Biochemist: The target is a polymerase beta nucleotidyltransferase domain-containing protein from Pseudomonadota.

Target sequence: MKYGLSVQVIDQLRAVFSRYPDIKLVYLFGSRAAGNFRDGSDIDLAVLAPTMTESAFTALWNEVDSLPLVFKVDCIHFEQLENAALKQKILDSGVKFYPA

Starting nanobody, numbered sequentially along the chain: QVQLVETGGGLVQPGGSLRLSCTASGFTFSKYLMNWVRQAPGKGLEWLSLIMLNPDDKSYADSVKGRFTISRDNAKNTLYLQMNSLQPDDTAVYFCARYDVSGSGPSGLYFKHWGQGTQVTVSS

Predicted complex (target, then binder):
Amino acid sequence: MKYGLSVQVIDQLRAVFSRYPDIKLVYLFGSRAAGNFRDGSDIDLAVLAPTMTESAFTALWNEVDSLPLVFKVDCIHFEQLENAALKQKILDSGVKFYPA
Amino acid sequence: QVQLVETGGGLVQPGGSLRLSCTASGFTFSKYLMNWVRQAPGKGLEWLSLIMLNPDDKSYADSVKGRFTISRDNAKNTLYLQMNSLQPDDTAVYFCARYDVSGSGPSGLYFKHWGQGTQVTVSS
């Protein structure tokens, strides 16, 4: 059990990411990364993929959203995020989720 | 002003090893993720590796995974690339690049600051 998530949940998410070679790294952020999450907290993931197209990211997002998980998974395309302060906070305090 | 200076290139035989260094100045090195990229003769740029602010968090292109190791020494403002099992296809100019996350807007701003490069030649 890591970040309040079962190995099965982690493995399902990582399997999706492994199918997208443009993904350079995925950071977990938000309450689960900070250790102050609740049982139903969202899974907040920042996907570092500087060369990934908008259409490829939409395909990724849809595949993640289709997973049979009880959690909401919020994937963001890190390079497209316009909030510079949030970008920096993710880099400062995020936790490597992928690759394992 | 931001400066990145790569060193450690040279001529090496196939199967050999080299360690590249990139000395950074003009910015707080520990606050930036860093990359290695290369350009082979007559070819485009190839991304090789990144290292996050946390030095344990790293990623590699498939072409170099298992052979190359990125590392950083924040106390010395230095980025490293240990290159093992070198092959002729690794012949290129190698650059370190700062990922600029302080900007806003589109992804084209990631690699604004580059070193001048160091030549690696792998020949039998």

Structural biologist: Every structure and effect on binding here is computed, not measured.

Biochemist: Does Val101Pro+Ser107Leu, in CDR3, disrupt the binder's association with the target?

Structural biologist: No, predicted association improves, and this candidate becomes the current lead. Proline keeps valine's contact with target Leu91 and may stiffen the loop. Binder position 107 goes from grazing target Gln80 to grazing Thr51. Binder Ser59 gains target Pro99, while binder Tyr99 loses target Phe78. Neither substitution can be credited alone.

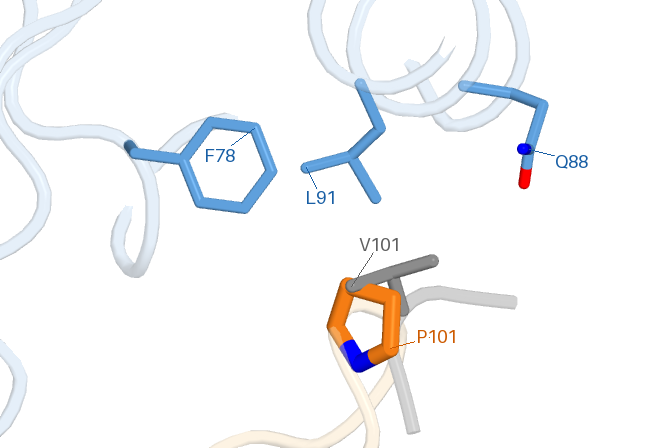
Val101Pro, with the old side chain gray, the new one orange, and target Phe78, Gln88 and Leu91 blue. Dashes in these pictures mark polar contacts in a single prediction; the text goes by what most predictions agree on, which may be fewer bonds.

Biochemist: Does the CDR2 variant Leu53Val+Ser59Asp bind less well than the current lead?

Structural biologist: Yes, far less well in the prediction, with no reliable placement. In the lead, Leu53 rests against target Leu91, and Ser59 hydrogen-bonds to the backbone of target Lys24. Valine may fall short, or aspartate may suit that backbone poorly.

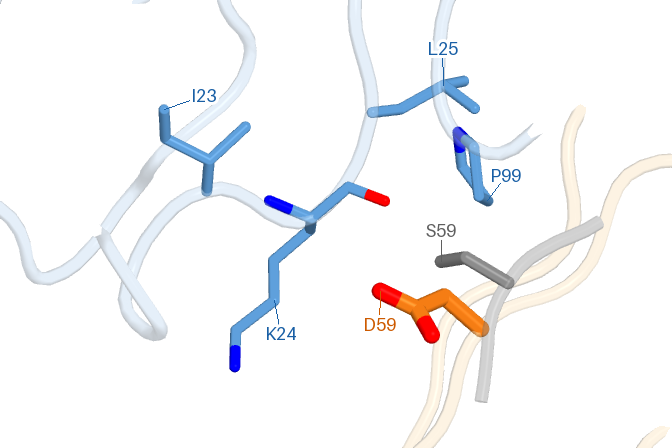
Ser59Asp beside target Lys24, Leu25 and Pro99.

Biochemist: Does Met52Phe+Leu109Ile reduce the binder's affinity?

Structural biologist: Yes, predicted affinity falls sharply, and the binding geometry becomes uncertain. Met52 in CDR2 lies across the target's strand residues Leu25, Tyr27 and Leu48, while Leu109 in CDR3 meets target Glu79. A rigid ring may not fit where methionine bends, though isoleucine could contribute.

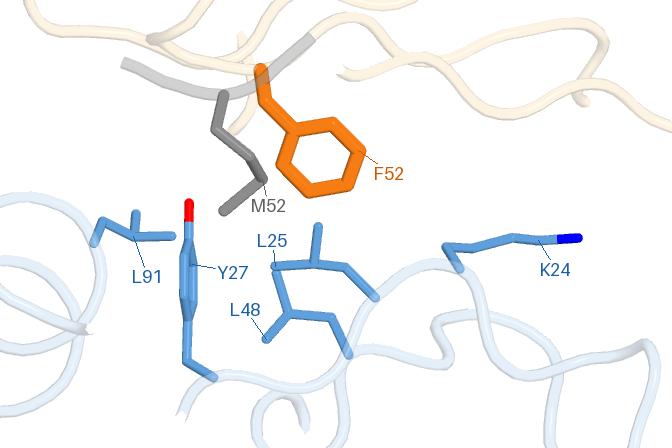
Met52Phe among target Leu25, Tyr27 and Leu48.

Biochemist: Claim: Leu50Val+Tyr110Arg binds better than the current lead. Agree or disagree?

Structural biologist: Disagree; it is predicted to bind far worse, with no convincing complex. Binder Leu50 in CDR2 only brushes target Lys24, Leu25 and Leu48, and Tyr110 in CDR3 leans on target Pro50. Arginine may forfeit that ring contact, or valine may support CDR2 less well.

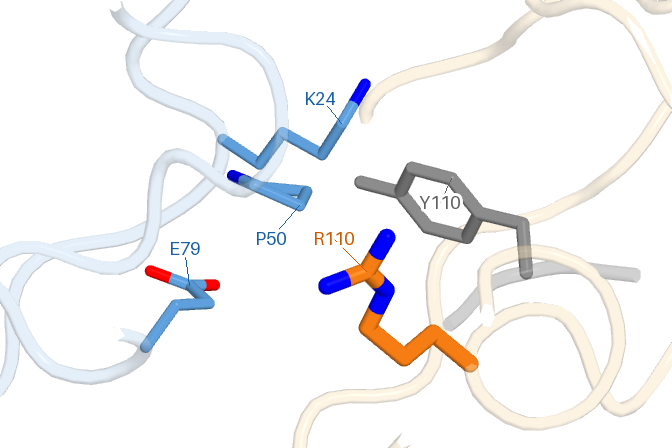
Tyr110Arg near target Lys24, Pro50 and Glu79.

Biochemist: Does Lys58Ile+Gly103Leu disrupt association?

Structural biologist: No, modelled association improves, and both substitutions join the current lead. CDR2 position 58 skims target Leu25, Lys96 and Pro99 before and after. In CDR3, position 103 goes from brushing target Lys87 to hydrogen-bonding it through the binder's backbone, and Gly105 gains a backbone-to-backbone bond with target Glu79. That suggests a better-seated loop, though either substitution could be responsible.

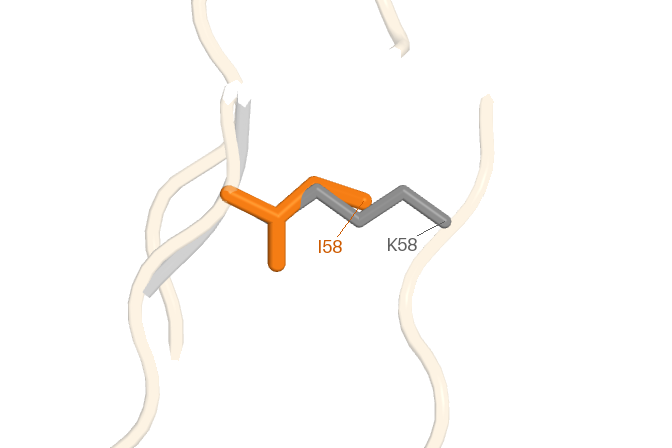
Lys58Ile, with no target residue close enough to draw.

Biochemist: Does Leu33Tyr+Ser59Asn bind less well than the current lead?

Structural biologist: Yes, predicted binding is much weaker, without a dependable orientation. Leu33 in CDR1 sits against Leu91 on a target helix, and binder Ser59 bonds to the backbone of target Lys24. Both replacements are larger, so either might crowd its site.

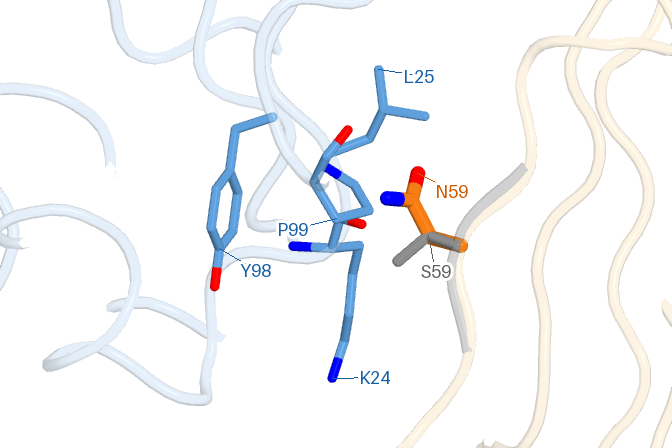
Ser59Asn laid onto the earlier design's pose, near target Lys24, Leu25 and Pro99.

Biochemist: Does Leu33Phe+Leu103Trp reduce affinity?

Structural biologist: Yes, computed affinity drops steeply, and no trustworthy complex emerges. Aromatic bulk could spoil binder Leu33's fit against target Leu91, or displace the backbone through which binder Leu103 bonds to target Lys87.

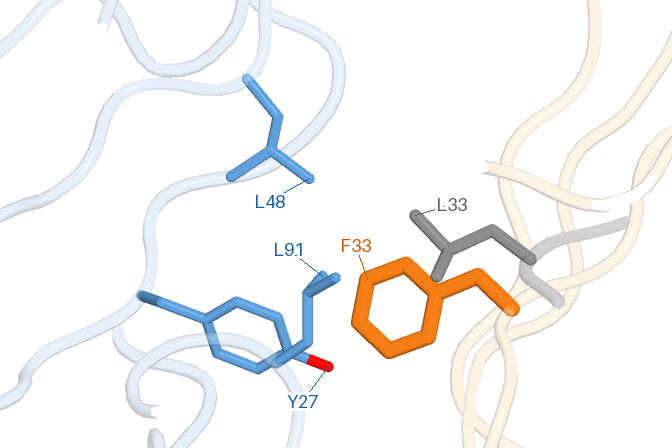
Leu33Phe with target Tyr27, Leu48 and Leu91.

Biochemist: Suppose I claim Asn54Asp makes a better binder. Do you agree?

Structural biologist: I disagree; it is predicted to be far worse and cannot be placed reliably. Asn54 in CDR2 only grazes target Tyr27, so the contacts don't explain this. The added negative charge, close to binder Asp57, might unsettle the loop.

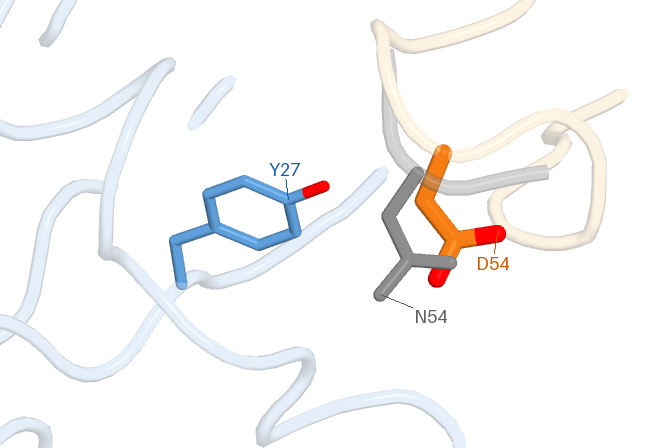
Asn54Asp beside target Tyr27.

Biochemist: Does Met52Leu disrupt association?

Structural biologist: Yes, severely in the prediction, leaving no clear binding mode. Leucine is still hydrophobic, but shorter and branched. I infer that the target's Leu25, Tyr27 and Leu48 patch needs methionine's reach and flexibility.

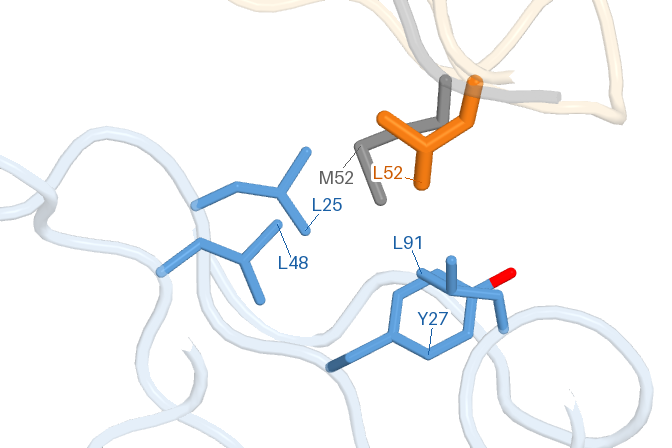
Met52Leu against target Leu25, Tyr27 and Leu48.

Biochemist: Does Asp57Phe bind less well than the current lead?

Structural biologist: Yes, it is expected to bind far less well, and its placement is unresolved. Asp57 in CDR2 hydrogen-bonds to target Tyr27 and lies against target Lys96. Phenylalanine offers neither an acceptor for that hydroxyl nor a charge to complement lysine.

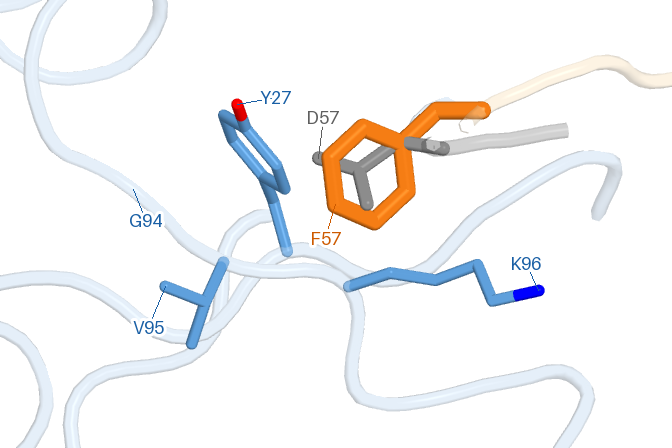
Asp57Phe near target Tyr27 and Lys96.

Biochemist: Does Leu33Val+Asp57Thr reduce affinity?

Structural biologist: Yes, predicted affinity is much lower, with no credible arrangement. These short, branched side chains may fail to reach the old partners, target Leu91 for binder position 33 and target Tyr27 and Lys96 for position 57. Their effects can't be separated.

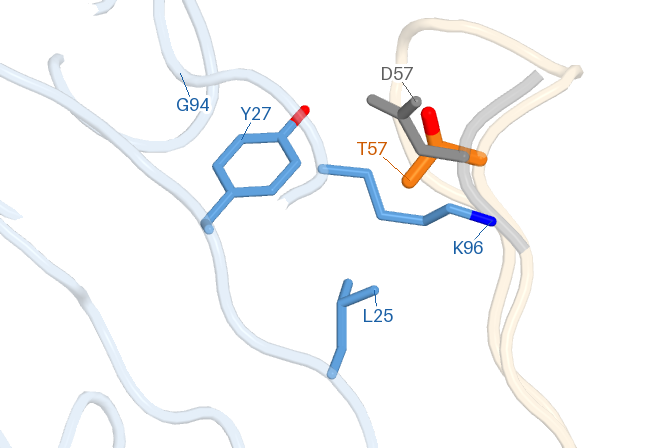
Asp57Thr with target Leu25, Tyr27 and Lys96.

Biochemist: Claim: Pro101Gln improves on the current lead. Agree or disagree?

Structural biologist: Disagree; modelled binding is far worse, and the complex is uncertain. Binder Pro101 touches target Leu91 while its backbone bonds to target Lys87. Both valine and proline are compact and nonpolar, so a long, polar glutamine probably suits this spot poorly.

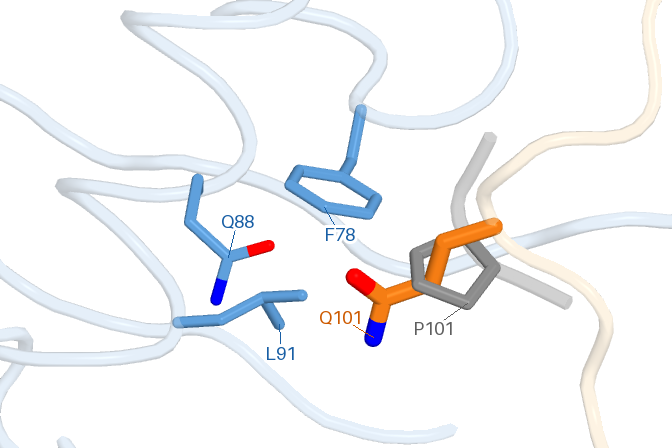
Pro101Gln laid onto the earlier design's pose, with target Phe78, Gln88 and Leu91.

Biochemist: Does Ser59Tyr disrupt association?

Structural biologist: Yes, predicted association suffers badly, with no settled orientation. Binder Ser59 tucks against target Leu25 and Pro99 while bonding to the backbone of target Lys24. Tyrosine keeps a hydroxyl, but probably carries it too far out on too large a ring.

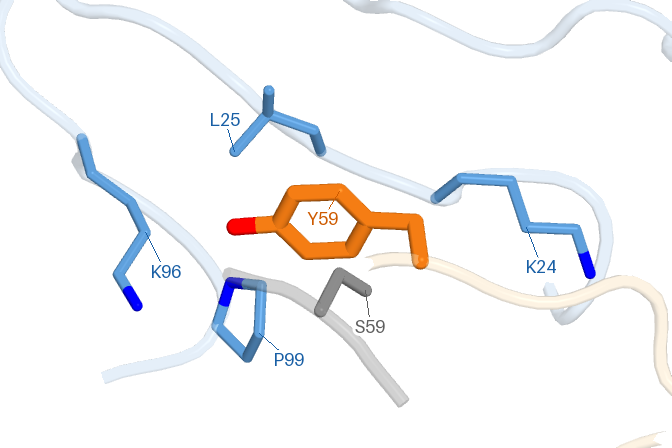
Ser59Tyr beside target Lys24, Leu25 and Pro99.

Biochemist: Does Ser59Tyr+Pro106Asn bind less well than the current lead?

Structural biologist: Yes, far less well by prediction, again without reliable placement. Pro106 in CDR3 only skims target Pro50 and Gln80. Replacing it doesn't rescue the tyrosine, which causes a large loss by itself.

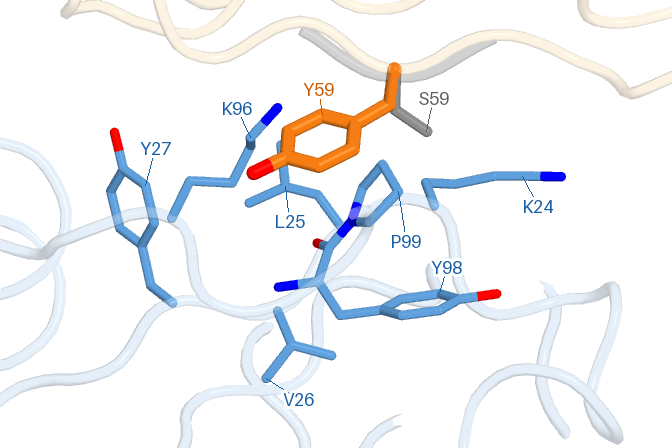
Ser59Tyr laid onto the earlier design's pose, among target Lys24, Leu25, Tyr27 and Pro99.

Biochemist: Does Tyr99Trp, in CDR3, reduce affinity?

Structural biologist: Yes, computed affinity falls greatly. Tyrosine hydrogen-bonds to target Glu79, whereas tryptophan lies against target Phe78, Lys87 and Leu91. Binder Met52 gains target Leu91 as binder Pro101 loses it, and binder Ser59 leaves target Leu25 and Pro99. The larger ring seems to rearrange the interface at a cost its new contacts don't repay.

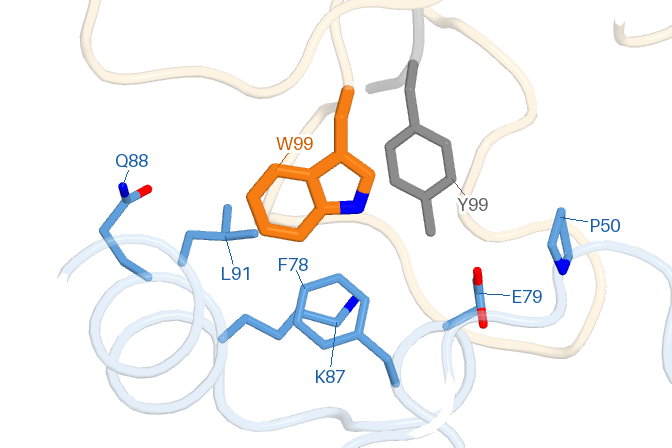
Tyr99Trp among target Phe78, Glu79, Lys87 and Leu91.

Biochemist: Would you agree that Met52Leu+Leu109Ser binds better than the current lead?

Structural biologist: No, it is predicted to bind far worse, with no convincing geometry. Binder Leu109 now rests on target Pro50, a nonpolar contact serine would likely weaken. But Met52Leu alone is already very damaging, so serine's share is unknown.

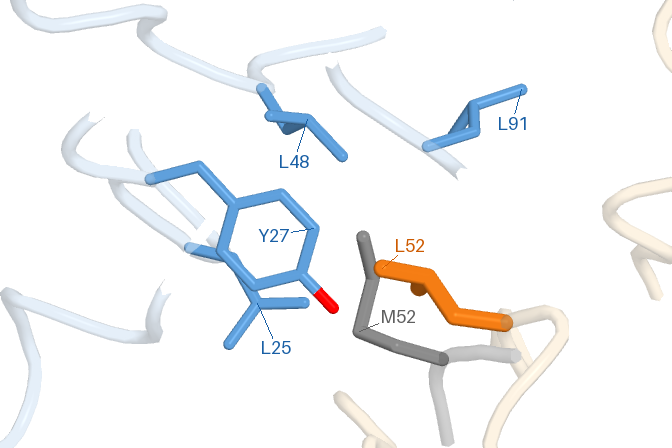
Met52Leu with target Leu25, Tyr27, Leu48 and Leu91.

Biochemist: Does Met52Trp disrupt association?

Structural biologist: Yes, modelled association is heavily disrupted, and no dependable complex forms. Like leucine and phenylalanine, tryptophan presumably cannot follow the contour of target Leu25, Tyr27 and Leu48 as unbranched methionine does.

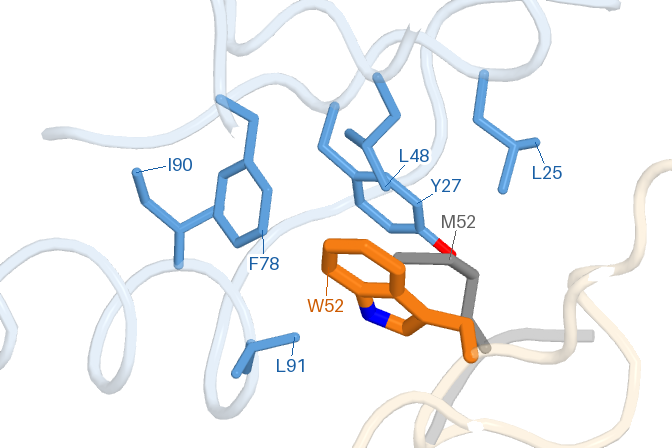
Met52Trp among target Leu25, Tyr27, Leu48 and Phe78.

Biochemist: Does Leu33Ile+Asp57Asn bind less well than the current lead?

Structural biologist: Yes, predicted binding is far weaker. Yet isoleucine keeps target Leu91, and asparagine keeps target Lys96 and the hydrogen bond to Tyr27. Binder Ile58 gains a backbone bond to target Lys96, but binder Leu103 and Gly105 lose theirs to target Lys87 and Glu79. Altered branching or the missing charge may shift the binder enough to loosen CDR3.

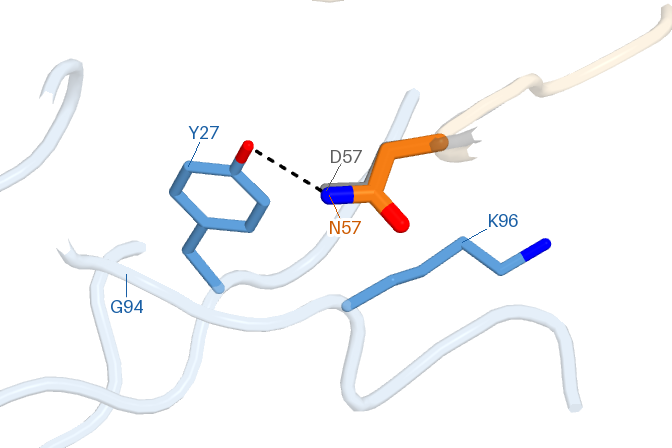
Asp57Asn near target Tyr27, Gly94 and Lys96.

Biochemist: Does Tyr110Gln reduce affinity?

Structural biologist: No, it raises predicted affinity and is kept. Binder Tyr110 has no consistent target contact in the current lead, whereas glutamine hydrogen-bonds to the backbone of target Pro50 and lies against target Glu79. Its flexible amide probably suits that polar edge. Binder Trp47 also gains target Pro50, and binder Tyr99 switches its hydrogen bond from target Glu79 to Lys87.

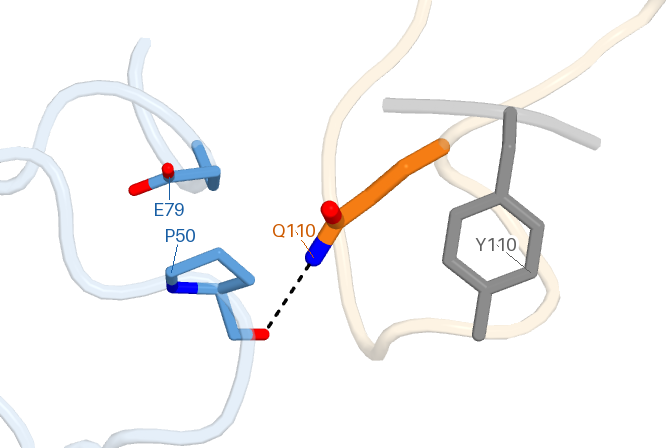
Tyr110Gln, with the old binder laid onto the new pose, near target Pro50 and Glu79.

Biochemist: Which candidate is best overall?

Structural biologist: The one carrying Lys58Ile+Val101Pro+Gly103Leu+Ser107Leu+Tyr110Gln, which is predicted to bind far better than the start, through a confidently modelled interface.

Its sequence: QVQLVETGGGLVQPGGSLRLSCTASGFTFSKYLMNWVRQAPGKGLEWLSLIMLNPDDISYADSVKGRFTISRDNAKNTLYLQMNSLQPDDTAVYFCARYDPSLSGPLGLQFKHWGQGTQVTVSS

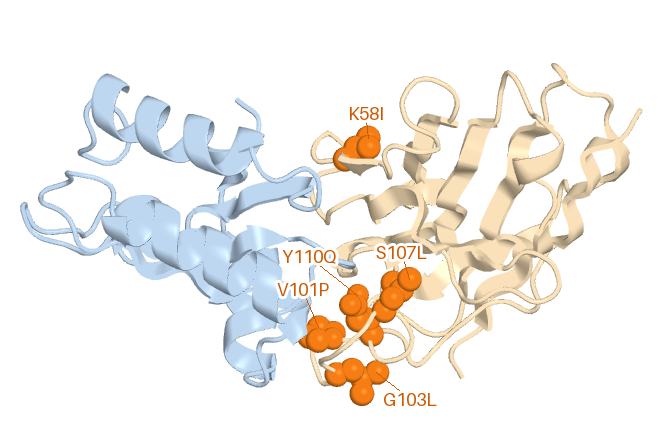
The whole complex, with the target pale blue, the binder pale orange, and side chains that differ from the start as orange spheres.

Biochemist: What does this target want from a binder?

Structural biologist: The predictions favor a closely fitted nonpolar center, with flexible Met52 on target Leu25, Tyr27 and Leu48, and leucines at binder positions 33 and 53 on target Leu91. Around it they favor precise polar partners: binder Asp57 for target Tyr27, small Ser59 for the backbone of target Lys24, and framework Asp62 for a salt bridge to that lysine, which binder Trp47 also touches.

In CDR3, they favor Tyr99 and the backbones of Pro101 and Leu103 bonding to target Lys87, Gly105 bonding to target Glu79 and Gln80, and a glutamine at 110 reaching the backbone of target Pro50. They disfavor larger aromatics at binder positions 52, 57, 59 and 99, glutamine at 101, and even the seemingly mild Met52Leu and Asn54Asp. Every replacement of binder Leu33 also fares poorly, though always alongside another substitution.